Engineer: The target is small ribosomal subunit protein bS6 from candidate division NC10.

Target sequence: MSGMRSYELIAVYDPALSEEAVEGGIERLRGLIEKGGGQVQEVQKGGKKRLAYEIKKKREGVYVLCRFTATPAALLEVERNLRITESVLRYLSVRVEEPRARRPEGPEKAPVAQATEEAS

Starting nanobody, numbered sequentially: QVQLVETGGGLVQPGGSLRLSCTASGYTSDLYLDNWVRQAPGKGLEWLSGIYSFVGRAYYVDSVKGRFTISRDNAKNTLYLQMNSLQPDDTAVYFCARLEAESKSTPTWYWGQGTQVTVSS

Modelled complex:
């Protein structure tokens, strides 16, 4: 019954970084997580990745997936660090244990789909 | 901007199966989480399942584990939801939704129009 939650973070680093620099970035994130009392459970380093569509302008990056436990406050610190780190191109964090806390803000403003009853 | 279109809904008897599809078009980043979300009559949105753009790691709400399978065909930029063992309380409008990270700002949600699934004898 801690304030710990399970998250996944994907960070995309500048493809020009050396492998050593990417590893340093990963260790910095680990430090922030652990300082907040959390624990890194998995780190997956990908090589450079290409867009799925060969006909589009390529956008490459070094993808790092990190699965960890943290308090919401520690997650905010991780995200803040990524936001100000120039070598991080983009990132996405997802809470994996309570999907409804991550639910989208969508359809309230979308056109009403005609749910013409038929519901039992 | 990305546009999402669902297909594959319909009427099915209890115990039956359906496969929903969601085809994305337009320019998109290479980092996103694709999701299936449903809304039963008179109820709020219920997130069902999600899958990342670059890995096949998938997540499910407990109520659909073992019955529903999310997958992607990256070549067709199409998201699927295979739904088995359908029951009347699965009746809902099903939406695909994409959470897309284009920059280091707040990620953007894109929504399809939804497709109706009705489970009834």
């Amino acid at each position: 019954m801690s304030g710990m939650r399970s998250y996944e973070l994907i960070a995309v680093y500048d493809p020009a970084l050396s492998e050593e620099a990417v590893e340093g970035g990963i260790e910095r994130l680990r430090g922030l997580i652990e300082k907040g009392g959390g624990q890194v459970q998995e780190v997956q380093k990908g090589g450079k990745k290409r867009l799925a569509y060969e006909i589009k302008k390529k956008r490459e990056g070094v993808y790092v997936l990190c699965r960890f436990t943290a308090t919401p406050a520690a997650l905010l610190e991780v995200e803040r660090n990524l936001r100000i780190t120039e070598s991080v191109l983009r990132y996405l964090s997802v809470r994996v244990e309570e999907p409804r806390a991550r639910r989208p803000e969508g359809p309230e403003k979308a056109p009403v789909a005609q749910a013409t009853e038929e519901a039992s | 901007q990305v546009q999402l279109v669902e297909t594959g809904g319909g009427l099915v008897q209890p115990g039956g199966s359906l496969r929903l599809s969601c085809t994305a078009s337009g320019y998109t980043s290479d980092l996103y989480l694709d999701n299936w979300v449903r809304q039963a009559p008179g109820k709020g949105l219920e997130w069902l399942s999600g899958i990342y753009s670059f890995v096949g790691r998938a997540y499910y709400v407990d109520s659909v584990k073992g019955r529903f399978t999310i997958s992607r065909d990256n070549a067709k930029n199409t998201l699927y939801l295979q739904m088995n063992s359908l029951q009347p309380d699965d009746t809902a409008v099903y939406f695909c939704a994409r959470l897309e990270a284009e920059s280091k700002s707040t990620p953007t949600w894109y929504w399809g129009q939804g497709t109706q699934v009705t489970v009834s004898s």

Analyst: All structures and binding effects here are predictions from modelled interfaces, not measurements.

Engineer: What does Tyr59Asn/Lys104Trp do to the binder?

Analyst: Tyr59 in CDR2 hydrogen-bonds to target Glu8, and Lys104 in CDR3 to the target backbone around Arg83 and Val88. Predicted binding is about unchanged, so the starting design stays. The binder shifts, Asn59 only grazes the target, and Trp104 finds no lasting partner, suggesting that neither original residue is indispensable.

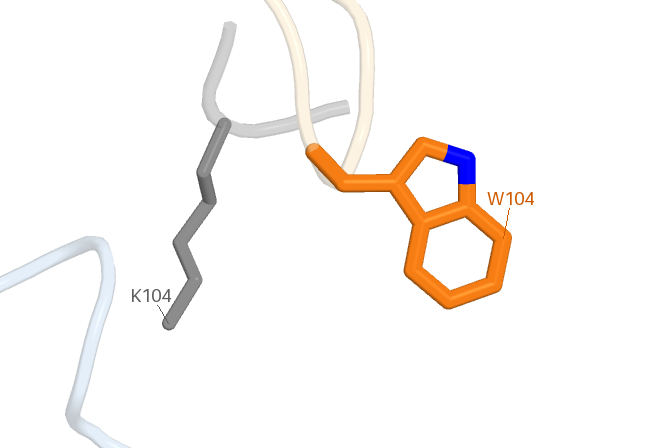
Lys104Trp is shown with the old side chain gray and the new one orange, with no target residue (blue in other close-ups) near enough to draw. In every panel, a dashed line is a polar contact in that particular model; the description keeps to bonds found in a majority of the models.

Engineer: What about Gly26Asp/Ser103Phe?

Analyst: Gly26 in CDR1 has no stable contact, while Ser103 in CDR3 brushes target Leu89 and Arg90. The mutant comes out behind in the prediction. Its placement is too uncertain to support a structural explanation.

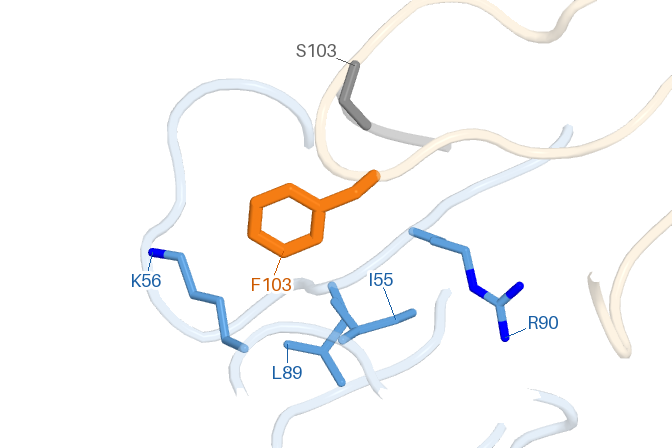
Ser103Phe is shown with target Ile55, Lys56, Leu89 and Arg90.

Engineer: And Val55Ile/Ser105Gly?

Analyst: Neither Val55 in CDR2 nor Ser105 in CDR3 consistently touches the target. The pair is predicted to improve binding and becomes the running best. In a shifted pose, binder Ile55 just reaches target Gln44 and Leu65, while Gly105 stays unengaged. Extra hydrophobic reach or loop freedom may help, but such light contacts explain little.

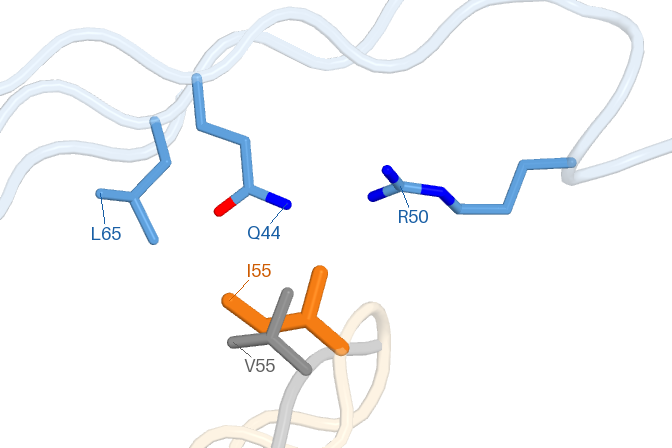
Val55Ile is shown with target Gln44, Arg50 and Leu65.

Engineer: On that background, how does Ala101Pro/Thr106Asp fare?

Analyst: In CDR3, Ala101 rests against target Leu92, and Thr106 has no regular partner. These mutations are predicted to impair binding. Pro101 leaves Leu92 and skims target Arg90 and Tyr91, while Asp106 hardly reaches target Arg83. Trading a hydrophobic contact for glancing ones may be the cost.

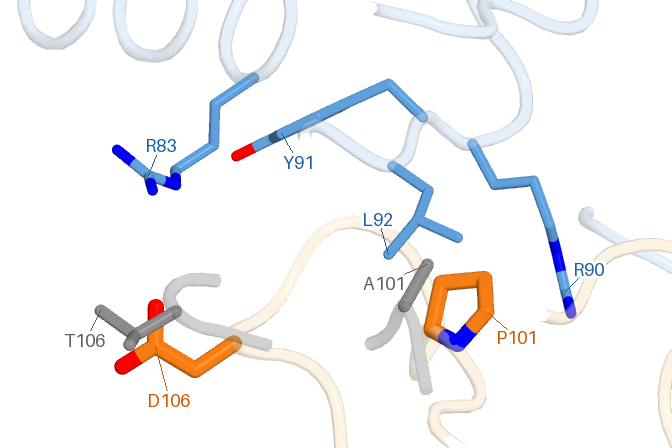
Ala101Pro/Thr106Asp is shown with target Arg83, Arg90, Tyr91 and Leu92.

Engineer: What about Ala101Pro/Pro107Ser?

Analyst: Both original CDR3 residues lean on target Leu92. The prediction puts this mutant behind the running best. Pro101 moves against target Arg90, and Ser107 only brushes Leu92. Binder Ile55 gains target Ile10 and Tyr63, apparently too little to offset the changes in CDR3.

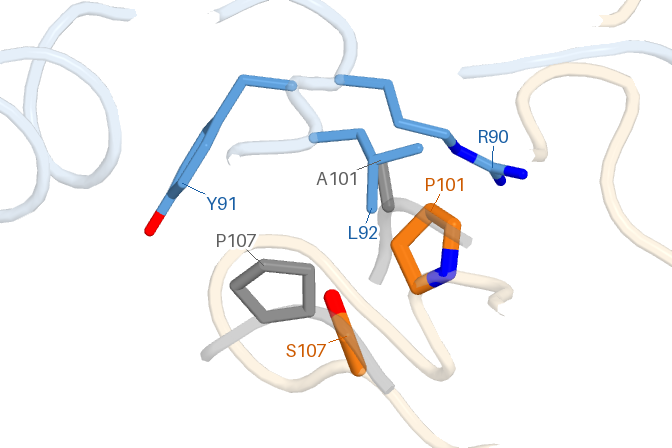
Ala101Pro/Pro107Ser is shown with target Arg90, Tyr91 and Leu92.

Engineer: And Phe54Tyr/Tyr59Phe in CDR2?

Analyst: Phe54 lies against target Tyr63, and Tyr59 hydrogen-bonds to target Glu8. The prediction is roughly level, leaving the running best in place. Tyr54 grazes target Leu51, while Phe59 loses the hydrogen bond but contacts target Glu8 and Val96. A new bond from the backbone of binder Asp30 to target Tyr63 may help compensate.

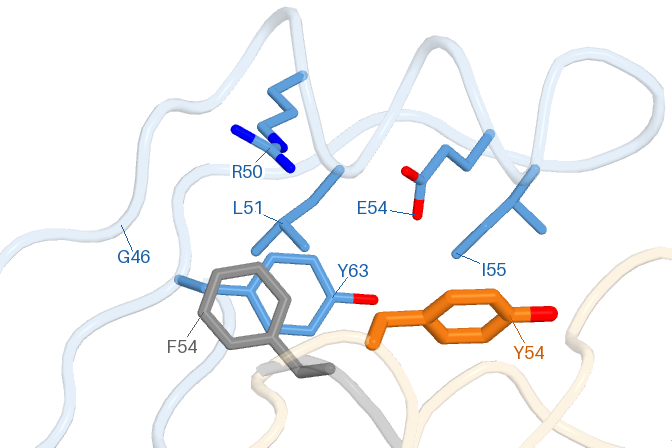
Phe54Tyr is shown with target residues including Leu51 and Tyr63.

Engineer: What happens with Leu33Tyr/Phe54Gly?

Analyst: Leu33 in CDR1 meets target Val94, and Phe54 meets target Tyr63. The pair is predicted to impair binding. Tyr33 keeps its partner, but Gly54 has no side chain to offer. Lost aromatic packing is a plausible cause, though the larger residue at 33 could also matter.

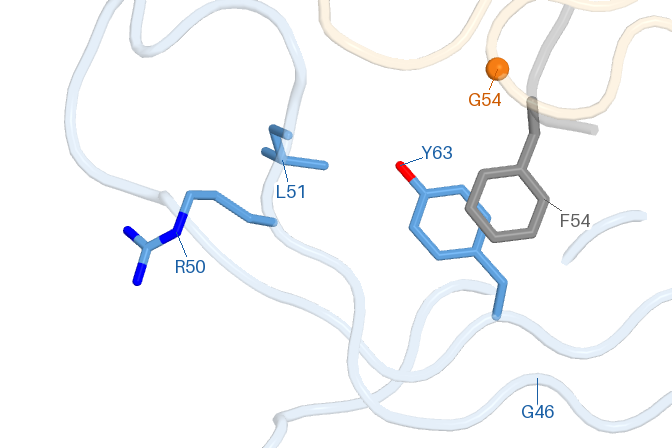
Phe54Gly is shown with target Gly46, Arg50, Leu51 and Tyr63.

Engineer: And with Phe54Asn/Thr106Ser?

Analyst: Phe54 again starts against target Tyr63, with Thr106 unengaged. This one comes out behind in the prediction. Asn54 hydrogen-bonds to Tyr63, Ser106 remains free, and binder Lys104 loses target Tyr91. A small polar group may be a poor substitute for the ring's broad surface.

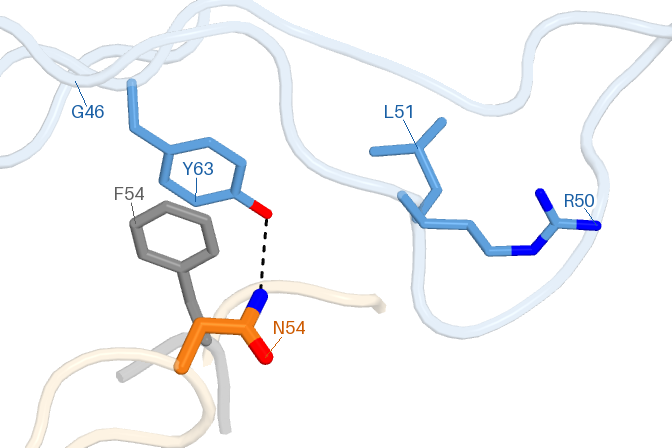
Phe54Asn is shown with target Gly46, Arg50, Leu51 and Tyr63.

Engineer: How about Leu33Tyr/Trp109Phe?

Analyst: Leu33 touches target Val94, and Trp109 in CDR3 touches target Pro104. Binding is predicted to be impaired. Tyr33 retains Val94, but the smaller Phe109 loses contact, and binder Trp111 and Lys104 part from target Pro107 and Tyr91, respectively. Those losses may outweigh new packing by binder Tyr52 and Tyr59.

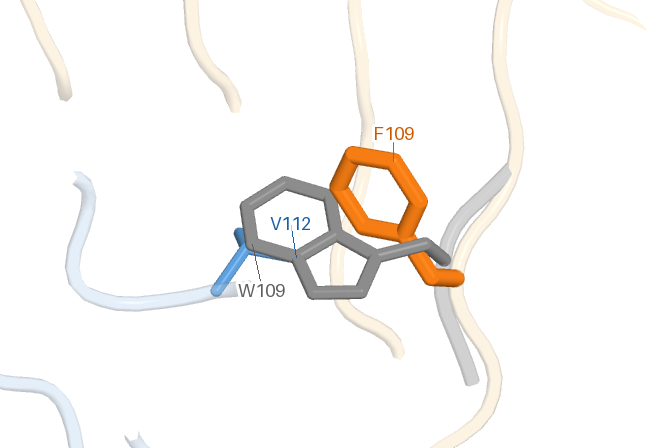
Trp109Phe is shown with target Val112.

Engineer: What does Tyr52Ile/Arg57Tyr do?

Analyst: In CDR2, Tyr52 hydrogen-bonds to target Glu8 and contacts Ile10. Arg57 forms salt bridges with target Glu8 and Glu42 and lies along Leu65. The mutant comes out far behind in the prediction. Ile52 touches target Ile10 and Val94, while Tyr57 touches target Glu8 and Leu65 and hydrogen-bonds to Gln44. Packing survives, so the likely problem is losing these positions' polar bonds to the glutamates.

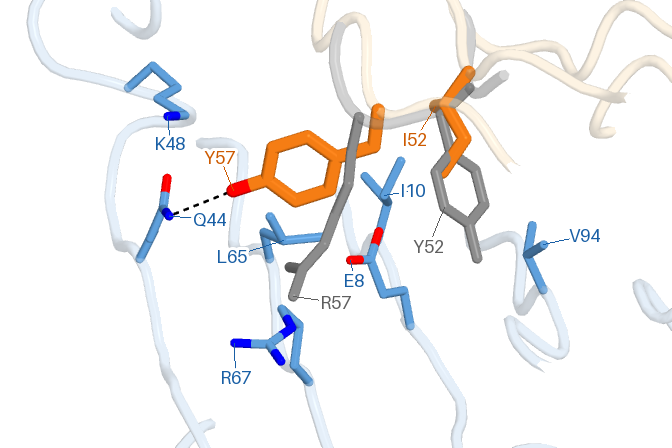
Tyr52Ile/Arg57Tyr is shown with target residues including Glu8, Ile10, Gln44, Leu65 and Val94.

Engineer: And Phe54Trp/Arg57Glu?

Analyst: Phe54 contacts target Tyr63, while Arg57 bridges the glutamates but sits near the target's similarly charged Arg67. The combination is predicted to impair binding. Trp54 reaches target Ile10 and Tyr63, and Glu57 pairs with Arg67. That new salt bridge probably cannot repay the lost ones, although the tryptophan's effect is not isolated.

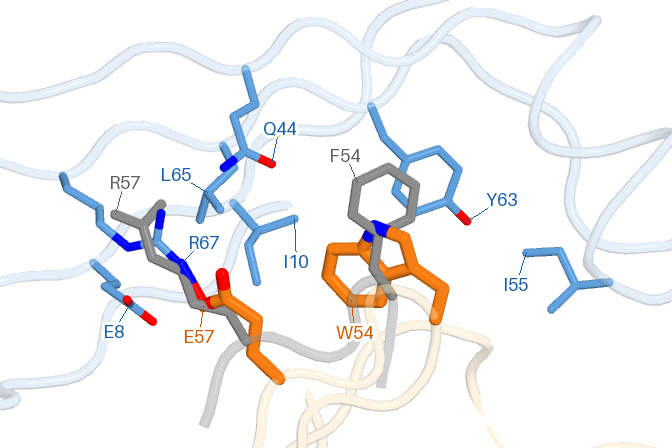
Phe54Trp/Arg57Glu is shown with target residues including Glu8, Ile10, Tyr63 and Arg67.

Engineer: What about Leu33Phe/Leu99Phe?

Analyst: Leu33 sits on target Val94, and Leu99 in CDR3 on target Leu92. In the prediction, this falls behind the running best. Both rings keep those partners and Phe99 adds Val94, but the binder shifts and its Arg57 leaves target Leu65. The extra bulk may disturb the neighbouring fit.

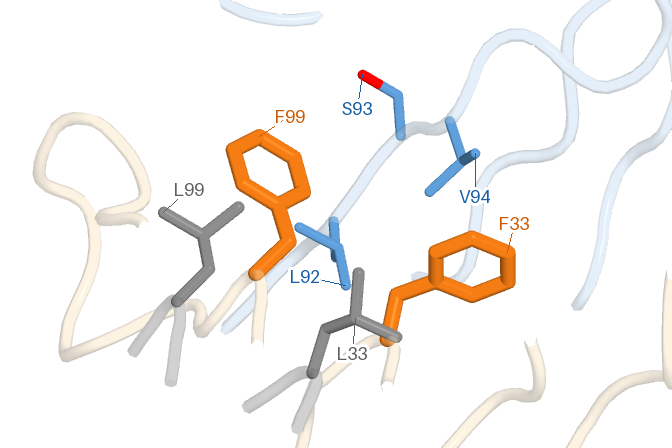
Leu33Phe/Leu99Phe is shown with target Leu92, Ser93 and Val94.

Engineer: How does Asp30Thr/Ile55His fare?

Analyst: Asp30 in CDR1 forms a salt bridge with target Arg90, and binder Ile55 brushes target Gln44 and Leu65. The mutations are predicted to impair binding. Thr30 hydrogen-bonds to target Tyr63 and touches the target's own Ile55, while His55 makes only faint contacts. The Arg90 bridge disappears, as does the one between binder Arg57 and target Glu42, which probably outweighs packing gained elsewhere.

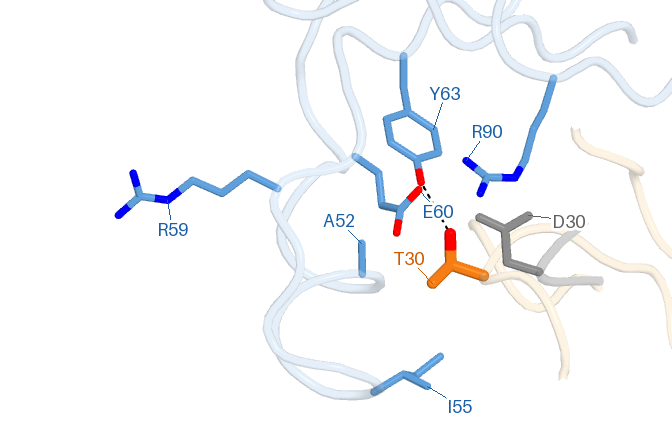
Asp30Thr is shown with target residues including Ile55, Tyr63 and Arg90.

Engineer: And Glu100Gln/Pro107Ser?

Analyst: In CDR3, Glu100 has no lasting contact, and Pro107 rests on target Leu92. This mutant comes out ahead in the prediction and becomes the running best. Gln100 remains unengaged and Ser107 only skims Leu92, but the shifted pose gives binder Arg57 a hydrogen bond to target Gln44 and brings binder Ala101 against target Arg90. Any benefit seems indirect, perhaps through charge removal or loop shape. Pro107Ser fell behind alongside Ala101Pro, so its companion appears to matter.

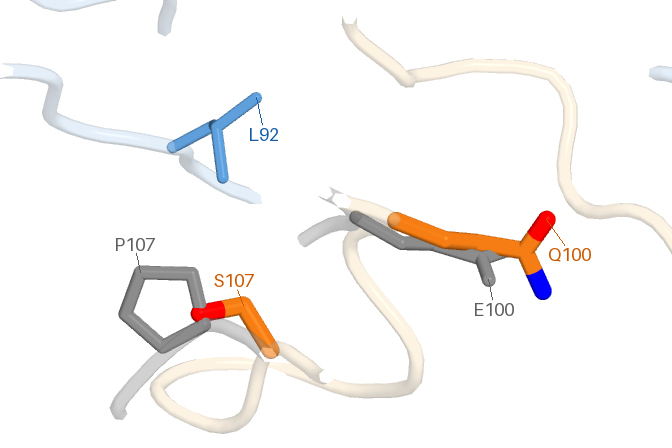
Glu100Gln/Pro107Ser is shown with target Leu92.

Engineer: From there, what does Leu33His/Tyr52Trp do?

Analyst: Leu33 now touches target Val94 and Arg102, while Tyr52 bonds to target Glu8 and contacts Ile10. The pair is predicted to improve binding and joins the running best. His33 keeps Val94. Trp52 preserves the tyrosine's contacts and extends to target Leu92 and Val94, and binder Ile55 settles against target Leu65. An indole offers both a hydrogen-bond donor and a wide nonpolar face, which may suit this mixed surface, though His33 could contribute.

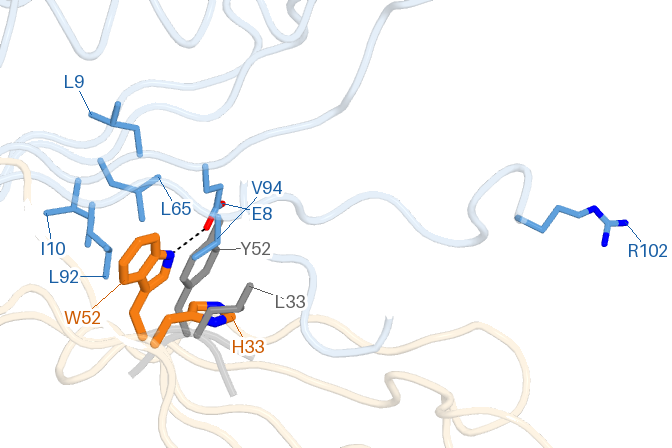
Leu33His/Tyr52Trp is shown with target residues including Glu8, Ile10, Leu92 and Val94.

Engineer: What about Trp52Tyr/Ala101Pro?

Analyst: Trp52 spans target Glu8, Ile10, Leu92 and Val94, and Ala101 touches Leu92. The mutant comes out behind in the prediction. Both replacements keep those partners, but Tyr52 hydrogen-bonds to the target backbone, and binder Arg57 loses its Glu8 salt bridge and Leu65 contact. Poorer pairing with the Glu8 side chain may be responsible, as may proline's constraint on the loop.

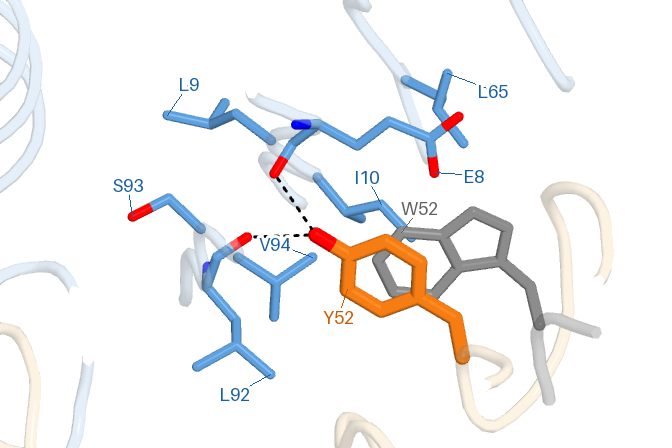
Trp52Tyr is shown with target residues including Glu8, Ile10, Leu92 and Val94.

Engineer: And Trp52Tyr/Ala58Thr?

Analyst: Trp52 starts with the same partners, while Ala58 in CDR2 has none that persist. This pair is predicted to impair binding greatly. Tyr52 bonds to the backbone of target Glu8 and loses target Leu92, and Thr58 stays unengaged. That supports a preference for tryptophan, but the contacts do not explain so large a drop.

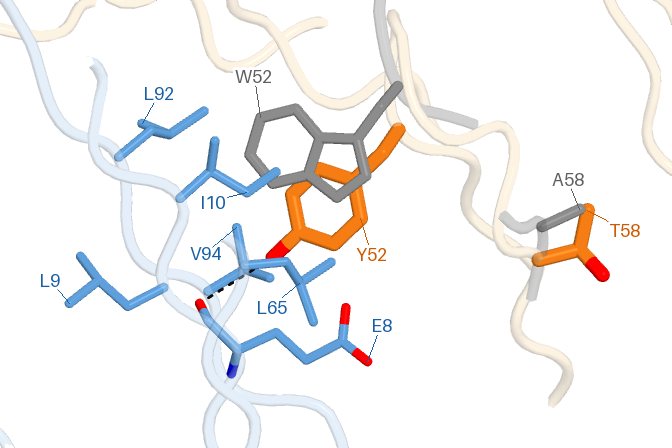
Trp52Tyr/Ala58Thr is shown with target residues including Glu8, Ile10, Leu92 and Val94.

Engineer: Which design is best overall?

Analyst: The one carrying Leu33His/Tyr52Trp/Val55Ile/Glu100Gln/Ser105Gly/Pro107Ser. It comes out far ahead of the start in the prediction, with moderate confidence in its modelled interface.

Final sequence: QVQLVETGGGLVQPGGSLRLSCTASGYTSDLYHDNWVRQAPGKGLEWLSGIWSFIGRAYYVDSVKGRFTISRDNAKNTLYLQMNSLQPDDTAVYFCARLQAESKGTSTWYWGQGTQVTVSS

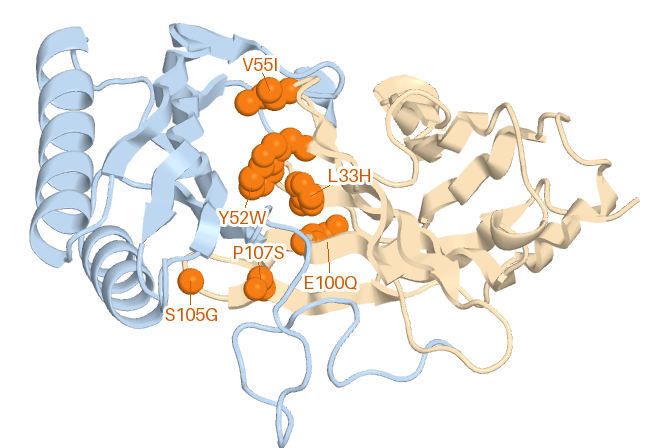
The final complex is shown with the target pale blue, the binder pale orange and the mutated side chains as orange spheres.

Engineer: So what does this target want from a binder?

Analyst: The predictions favor covering the hydrophobic strand residues Ile10, Leu92 and Val94 of the target while pairing the nearby charges. On the binder, that means tryptophan at 52 for packing and a hydrogen bond to target Glu8, positive Arg57 for target Glu8 and Glu42, and negative Asp30 for target Arg90.

Around these, they favor a phenylalanine-sized ring at 54 near target Tyr63, nonpolar Leu31, Ile55 and Leu99, small Ala101, and His33 against target Val94. Binder positions 59 and 104 seem more tolerant despite their hydrogen bonds.

They disfavor removing the charges at 30 or 57, shrinking 54 or 109, proline at 101, phenylalanine or tyrosine at 33, and phenylalanine at 99. Because the mutations come in pairs, each single-position preference remains an inference.